Designing an antibody Fv against the Doc toxin

The target is the Death on curing protein, or Doc toxin, from Xanthomonadales, possibly a single domain of it. The site is largely helical, mixing hydrophobic side chains with charged and polar ones.

Target sequence: MKIRYTRSAQQDLRDLLHYGLAHWPGTAVAFVTQLRARLESTLTQHPRAGRKGREKGTREFVLAGTRHIVVYLPPSESNPDVIVVRVLHGAQQWPEQTEEA

Starting Fv: VH: EVQLLESGGGVVQPGGSLRLSCAASGFTVSDSSMNWVRQAPGRGLEWVSAIDFILGFTYYADSVKGRFTISRDNSKNTLYLQMNSLRAEDTAVYYCAKNTWVSVNGLLTEVIEYWGQGTLVTVSS VL: DIVMTQSPLSLPVTPGEPASISCRSSQSLVRYKGINFLDWYLQKPGQSPQLLIYLASSRFSGVPDRFSGSGSGTDFTLKISRVEAEDVGVYYCMQSYNYPLTFGQGTRLEIK

Structure prediction before any mutation:
């Protein structure tokens, strides 16, 4: 079983890194690196532990000790891998809906 | 002074394999995102692959996905491109390229700044 | 994948005259509320590419001020206010918005 990332999830992590480098340059690299390591460890050990996600077929969990929500597709008969769909900060709206949306 | 020196180009038959190397100096390869960009004779630039500095993600153009693998060896300060199942359309000069950080309106982001001289790969029967 | 379209593909220019190169993307390149992820490169004859303009309008270090970039969203322009002989080569736009990164077809600038 491998942990794979959609293009959107990869971009979420790059956005977080760029934000962190601009605001917390001394800790940003370590924070993002540790965040990725912890989400992969959680999904490797407990691939179905998250709650049912808002999007069809997804599951969600809050990464312990953070405000980050991991949205993922659990393993299935057709695909043994976990697919991370998004890595969101708790203040972000998911799905991408606003008051004017 | 940043320098990038590609090597490992040559003539290879279709279906063959080749490994390109990019020896870096003036920086550590693990401290920067790096790219492979190719240019077929008489043609435009085509981005091929990148490796992300911090996140370790690798990225590939659809035309090479599954056949090419980007990697780096920190002990040799070298970037690699393993090319398998080569096709005639892979014939090109391959450039190694290094990103640098730039800042605009409070955003810190990356651009491709440094380019090697290129190494020619010819895939012909 | 984001398709980048340049025009013209060939641009003969009299020395001292202005030149303008257009680049269009198949989707918006805007992220972070107004940052355009579009870069311009020049490849002089027999040389590797060199960065000219980044993020649509920022001139890279050492690039003469006769080069300028403008545009937003999907439409971008590189301008050379007075073309010099050293400006000959092929100009590429590239989007840095999403992987895979993609280049335009190139614009060959020639002195006529």
């Amino acid at each position: 079983m491998k942990i794979r990332y959609t293009r959107s999830a990869q971009q979420d992590l790059r956005d977080l890194l760029h934000y962190g480098l601009a605001h917390w340059p001394g800790t940003a690299v370590a924070f993002v690196t540790q965040l990725r390591a912890r989400l992969e460890s959680t999904l490797t050990q407990h691939p179905r532990a998250g709650r049912k996600g808002r999007e069809k077929g997804t599951r969600e969990f809050v990464l312990a000790g953070t405000r980050h929500i991991v949205v993922y597709l659990p393993p299935s008969e057709s695909n043994p891998d976990v697919i991370v769909v998004r890595v969101l900060h708790g203040a972000q709206q998911w799905p991408e809906q606003t008051e004017e949306a | 002074e940043v320098q990038l020196l590609e090597s490992g180009g040559g003539v290879v038959q279709p279906g063959g394999s080749l490994r390109l190397s990019c020896a870096a100096s003036g920086f550590t390869v693990s401290d920067s995102s790096m790219n492979w960009v190719r240019q077929a004779p008489g043609r435009g630039l085509e981005w091929v692959s990148a490796i992300d500095f911090i996140l370790g993600f690798t990225y590939y153009a659809d035309s090479v996905k599954g056949r090419f693998t980007i990697s780096r060896d920190n002990s040799k300060n070298t970037l690699y491109l393993q090319m398998n199942s080569l096709r005639a359309e892979d014939t090109a000069v391959y450039y190694c390229a290094k990103n640098t950080w730039v800042s605009v309106n409070g955003l810190l982001t990356e651009v491709i700044e440094y380019w090697g001289q290129g190494t020619l790969v010819t895939v012909s029967s | 994948d984001i398709v980048m379209t340049q025009s013209p593909l060939s641009l003969p220019v009299t020395p001292g005259e202005p030149a303008s190169i257009s680049c269009r993307s198949s989707q918006s390149l805007v992220r972070y509320k107004g940052i355009n992820f579009l870069d311009w490169y020049l490849q002089k004859p027999g040389q590797s590419p060199q960065l000219l303009i980044y993020l649509a309008s920022s001139r890279f270090s050492g690039v003469p001020d006769r080069f300028s970039g403008s545009g937003s969203g999907t439409d971008f322009t590189l301008k050379i206010s007075r073309v010099e002989a050293e400006d000959v080569g092929v100009y590429y736009c590239m989007q840095s918005y999403n992987y895979p990164l993609t280049f335009g077809q190139g614009t060959r600038l020639e002195i006529k």

Every complex here is modelled, and every binding outcome is a prediction rather than a measurement. Antibody residues carry H: for the heavy chain or L: for the light, numbered sequentially along each; unprefixed residues belong to the target. Each candidate is built on the running best and compared with it.

1. What does H:L55→N + L:Y97→H do, in CDR-H2 and CDR-L3? Predicted affinity falls sharply. The leucine lies against L13, R14 and V32, with a backbone hydrogen bond to R36, while the tyrosine only grazes Q11. The candidate has no reliable modelled placement and is dropped. A polar amide may suit the leucine's greasy surroundings poorly, but neither swap is tested alone.

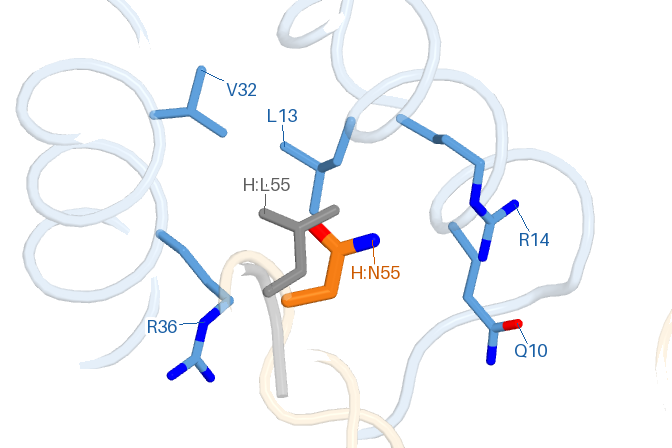
H:L55→N, with the old side chain gray, the new one orange, and target residues Q10, L13, R14, V32 and R36 blue. Only one of the repeated predictions is pictured each time, with dashes for its possible hydrogen bonds; the text goes by what most predictions agree on, which may be fewer bonds.

2. How does L:R31→W + L:N98→K fare, in CDR-L1 and CDR-L3? It is expected to reduce affinity greatly. The arginine rests on Q11, which the asparagine brushes, and no trustworthy arrangement emerges after the swaps. Added bulk or relocated positive charge could be responsible. Neither swap is kept.

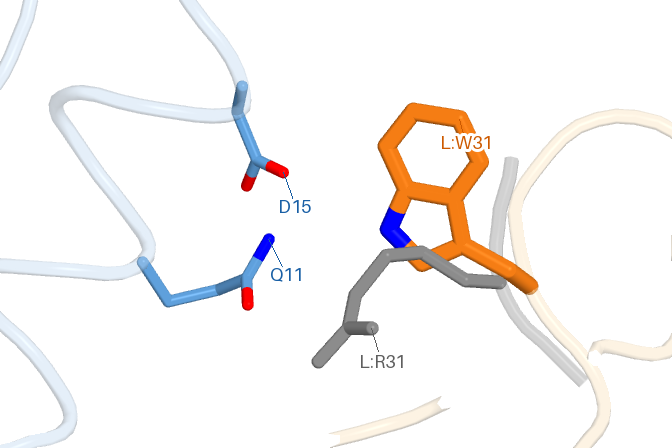
L:R31→W, overlaid on the earlier design's pose, with target Q11 and D15.

3. What about H:F57→L + H:T109→I, in CDR-H2 and CDR-H3? Predicted affinity decreases steeply, and the pair is discarded. The phenylalanine nestles among Y5, Q10, L13 and R36, whereas the threonine hardly reaches H18. The new complex is too uncertain to read, but the old contacts make the lost ring the likelier cause.

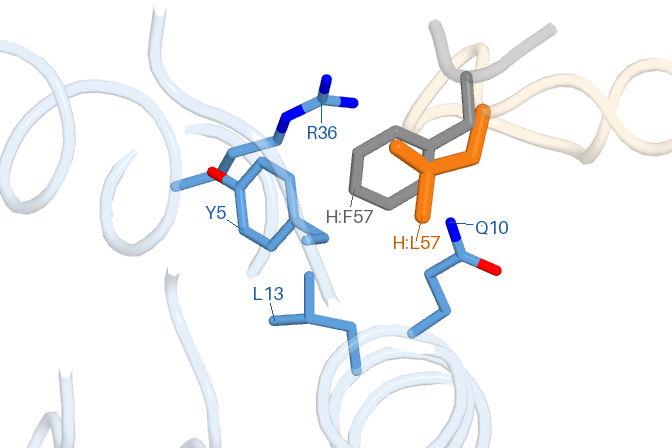
H:F57→L among target Y5, Q10, L13 and R36.

4. And H:F57→L by itself? Predicted affinity again falls sharply, with no dependable binding geometry, so this swap suffices for the loss. Leucine is still hydrophobic, which suggests that the surface between Y5 and R36 needs the reach and flat face of a ring. Phenylalanine stays.

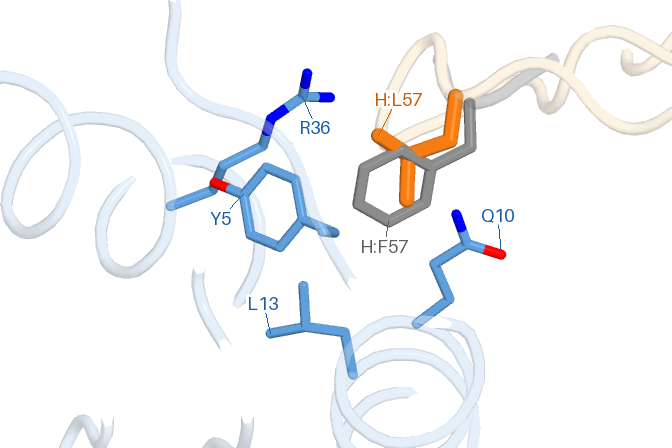
H:F57→L as a single swap, with target Y5, Q10, L13 and R36.

5. What follows from L:R31→K + L:Y32→P, neighbours in CDR-L1? Predicted affinity is essentially unchanged. The arginine's contact with Q11 disappears, as do the tyrosine's packing and hydrogen bond with D15, and neither replacement engages steadily. H:I54 also leaves L17. Possibly in compensation, H:F53 meets V29 and H:E110 hydrogen-bonds to H18. The starting design remains the running best.

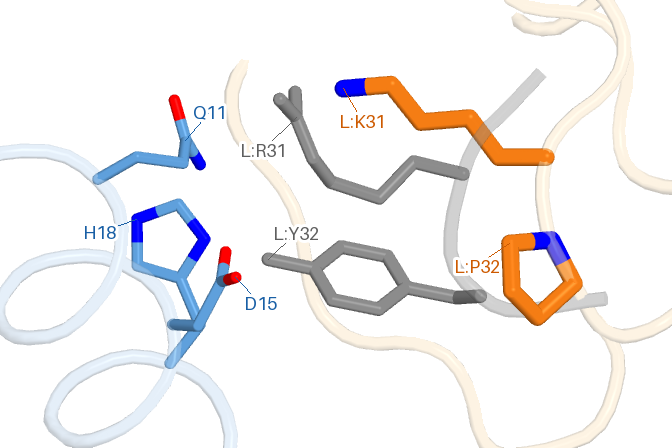
L:R31→K + L:Y32→P near target Q11, D15 and H18.

6. How does L:Y99→W play out in CDR-L3? A large decrease in affinity is predicted. The tyrosine leans against R14, but the tryptophan candidate cannot be placed with confidence. Either ring can in principle stack on arginine, so the larger one may simply not fit here. Tyrosine is retained.

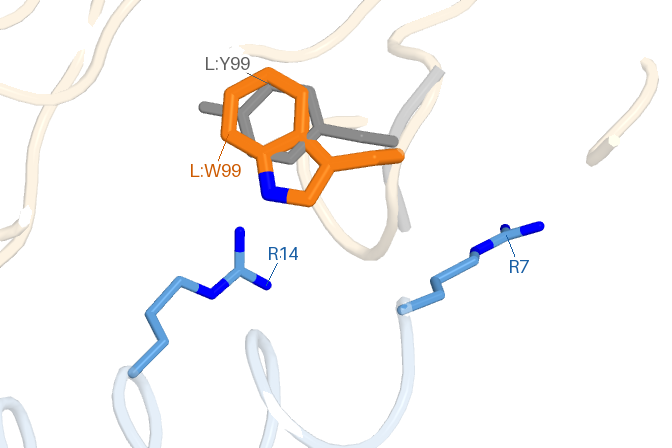
L:Y99→W beside target R7 and R14.

7. Where does L:R31→Q lead? Predicted affinity falls a long way, and the swap is dropped. Arginine's contact with Q11 gives way to an uncertain complex. Positive charge may matter here, near the acidic D15: the glutamine and tryptophan candidates fare badly while the lysine candidate holds level, although only glutamine is tested alone.

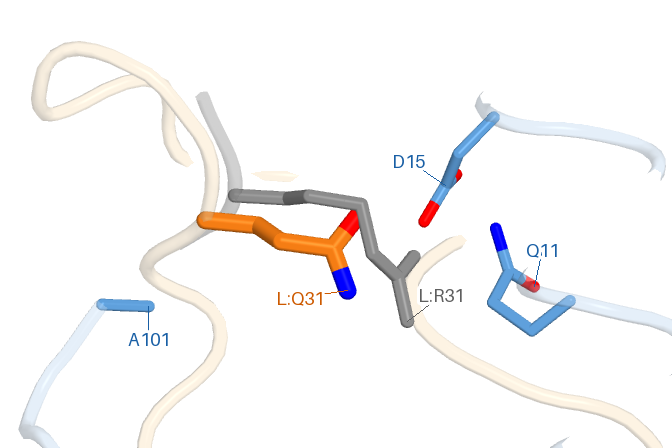
L:R31→Q with target Q11, D15 and A101.

8. What comes of H:I54→V + H:L107→A, in CDR-H2 and CDR-H3? Predicted affinity rises, making this the running best. Valine keeps isoleucine's contact with V29 but not L17, and alanine gives up leucine's faint touch on H18. The antibody shifts, and L:Y32 parts from D15. These lost contacts do not explain the gain, and neither swap can be credited separately.

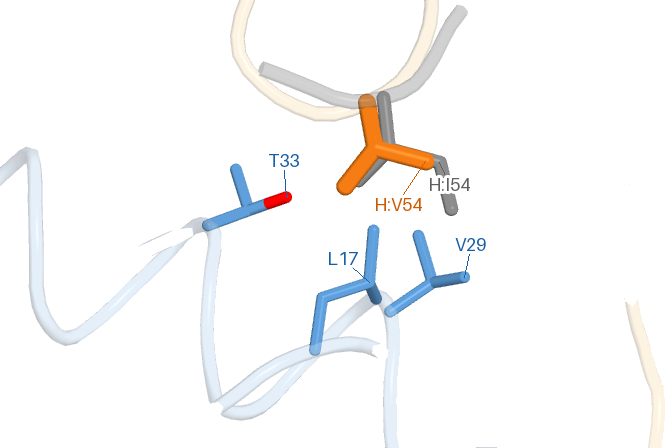
H:I54→V with target L17, V29 and T33.

9. What does H:L108→P bring to CDR-H3? It is expected to enhance affinity and is carried forward. Proline preserves the contact with L21 and adds P25, in a target loop. Elsewhere H:L55 settles against V32 and L:Y32 against A22. The compact ring plausibly suits this nonpolar patch while stiffening the antibody loop.

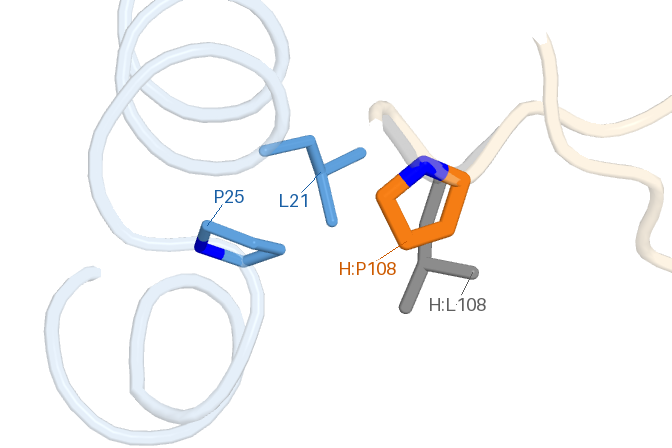
H:L108→P beside target L21 and P25.

10. How about H:T28→L, in CDR-H1? Predicted affinity holds about level. Neither side chain makes lasting contact with the target, so the extra hydrophobic surface presumably has nothing to cover. The running best stands.

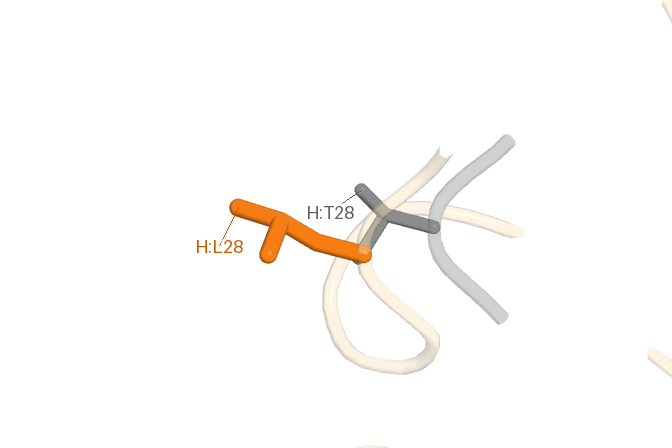
H:T28→L, with no target residue near enough to draw.

11. What happens with H:Y59→N, in CDR-H2? Little changes in predicted affinity, and the swap is not adopted. Packing against Q10 becomes a hydrogen bond to it, and the antibody repositions. H:D52 gains packing and a salt bridge with R14, and H:F53 reaches L17. However, H:L55 leaves V32, H:P108 leaves P25, and H:D62 loses its salt bridge to R7. The gains and losses appear to cancel.

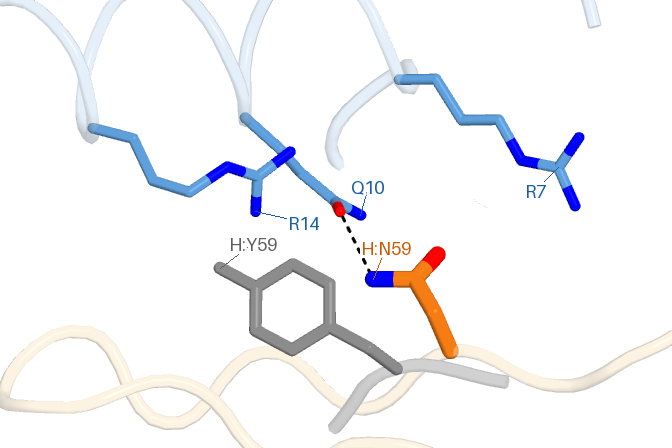
H:Y59→N with target R7, Q10 and R14.

12. What is the effect of L:L101→F, in CDR-L3? Predicted affinity increases. Leucine has no consistent contact with the target, whereas phenylalanine lies against R14. An aromatic face is a good partner for arginine's flat, positively charged end, which may account for the gain. This becomes the running best.

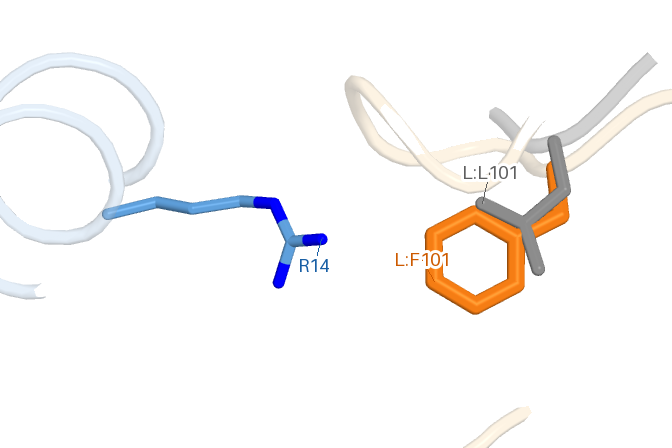
L:L101→F beside target R14.

13. How does H:F57→Y + L:Y97→R turn out? Predicted affinity falls heavily, and both swaps are discarded. Beforehand, H:F57 sits among Y5, Q10, L13 and R36, and L:Y97 makes a backbone hydrogen bond to R14; afterwards, no convincing placement is found. The added hydroxyl might crowd its neighbours, or the new arginine might repel R14, but the pair cannot tell us which.

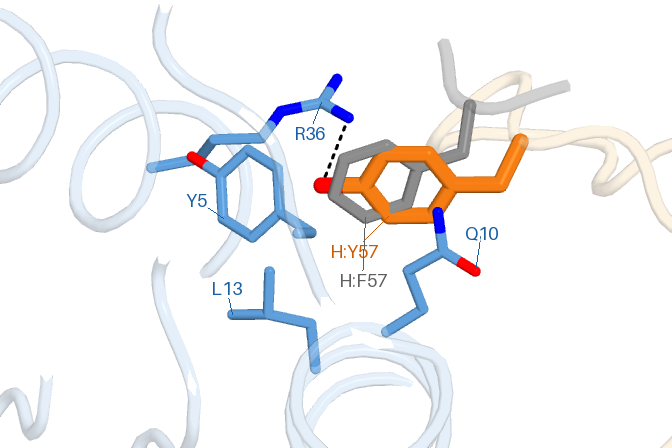
H:F57→Y among target Y5, Q10, L13 and R36.

14. What does L:Y32→S do in CDR-L1? It is expected to reduce affinity greatly and is not kept. By now the tyrosine spreads across H18, Y19, A22 and H23. Serine holds none of these steadily, and L:F101 loses R14 too. Those combined losses probably matter in this setting, though the earlier proline candidate shows that the ring is not always required.

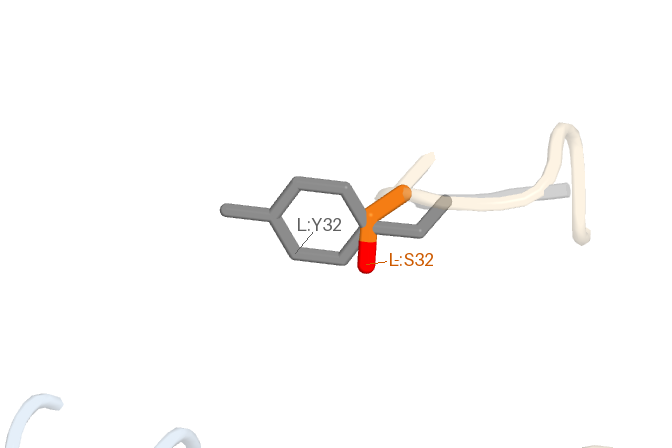
L:Y32→S, with the old binder overlaid on the new pose and no target residue near enough to draw.

15. And next door, L:K33→T? Predicted affinity decreases. Lysine rests on A22 and hydrogen-bonds to its backbone, while threonine, probably too short, does neither. The antibody shifts, bringing H:L55 and H:Y59 to R14 and L:R31 to Q11, but separating H:L55 from V32, H:P108 from P25 and L:D1 from R7. Lysine stays.

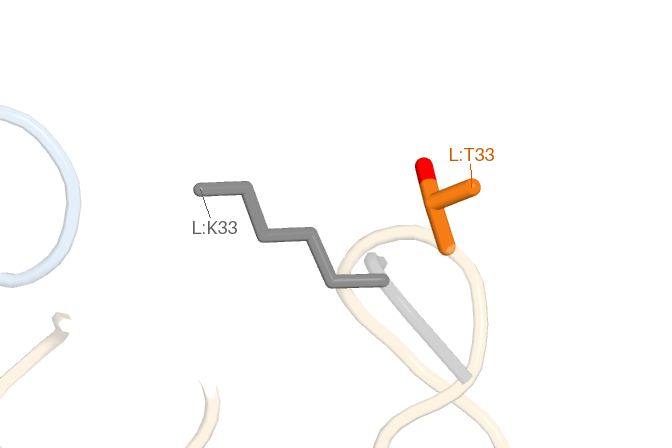
L:K33→T, with the old binder superimposed on the new pose and no target residue within drawing range.

16. What results from H:G56→K + L:Y32→S, in CDR-H2 and CDR-L1? Predicted affinity rises, and both swaps enter the running best. Lysine, like the glycine before it, only brushes R36, and serine merely skims Y19, A22 and H23 where tyrosine packed. Since serine alone fares badly on the same background, the lysine makes the difference, although its contacts do not show how.

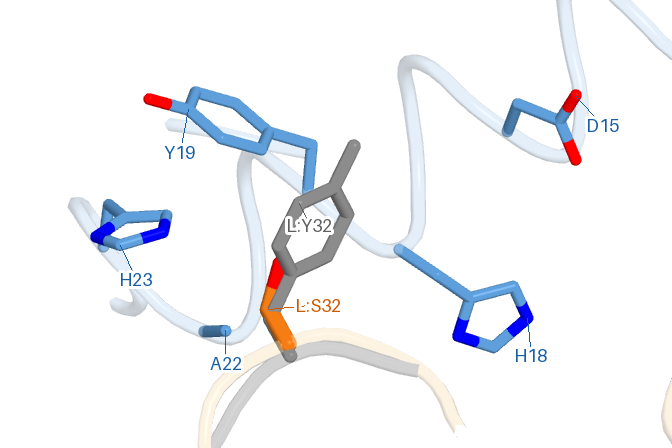
L:Y32→S with target D15, H18, Y19, A22 and H23.

17. What does L:F37→Y change in CDR-L1? Predicted affinity stays much the same. The ring remains against H18 and adds a hydrogen bond to it, which may only repay the cost of taking the hydroxyl out of water. Phenylalanine is retained.

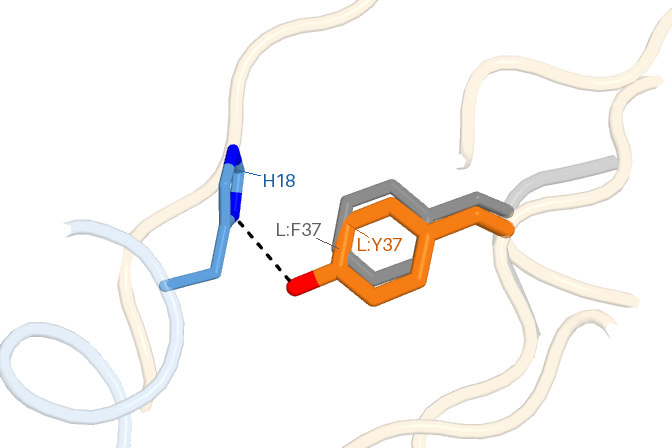
L:F37→Y beside target H18.

The best design overall is candidate 16, carrying H:I54→V + H:G56→K + H:L107→A + H:L108→P + L:Y32→S + L:L101→F. Its predicted affinity is far above the starting design's, and its interface is modelled with confidence.

Final Fv: VH: EVQLLESGGGVVQPGGSLRLSCAASGFTVSDSSMNWVRQAPGRGLEWVSAIDFVLKFTYYADSVKGRFTISRDNSKNTLYLQMNSLRAEDTAVYYCAKNTWVSVNGAPTEVIEYWGQGTLVTVSS VL: DIVMTQSPLSLPVTPGEPASISCRSSQSLVRSKGINFLDWYLQKPGQSPQLLIYLASSRFSGVPDRFSGSGSGTDFTLKISRVEAEDVGVYYCMQSYNYPFTFGQGTRLEIK

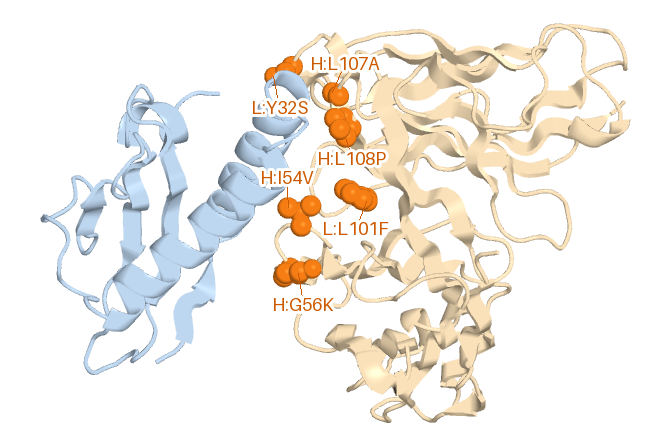
The whole final complex, target pale blue and binder pale orange, with side chains that differ from the start as orange spheres.

So what does this target want from a binder? On the heavy chain, the predictions favor closely fitted hydrophobic side chains: H:F57 among Y5, Q10, L13 and R36, H:L55 against L13 and V32, and H:V54 against L17 and V29. H:W101 and the compact H:P108 cover L21, with the proline extending to P25.

On the light chain, they favor the aromatic L:Y99 and L:F101 around R14, a ring at L:F37 against H18, and long, positive side chains at L:R31, which ends up salt-bridged to D15, and L:K33, which reaches the backbone of A22. The acidic H:D62 and L:D1 pair with R7, though neither is varied.

The predictions argue against leucine at H:F57, tryptophan at L:Y99, glutamine at L:R31 and threonine at L:K33. They favor L:Y32→S only alongside H:G56→K, and give little reward for an extra hydrogen bond to H18 or for hydrophobic bulk away from the interface.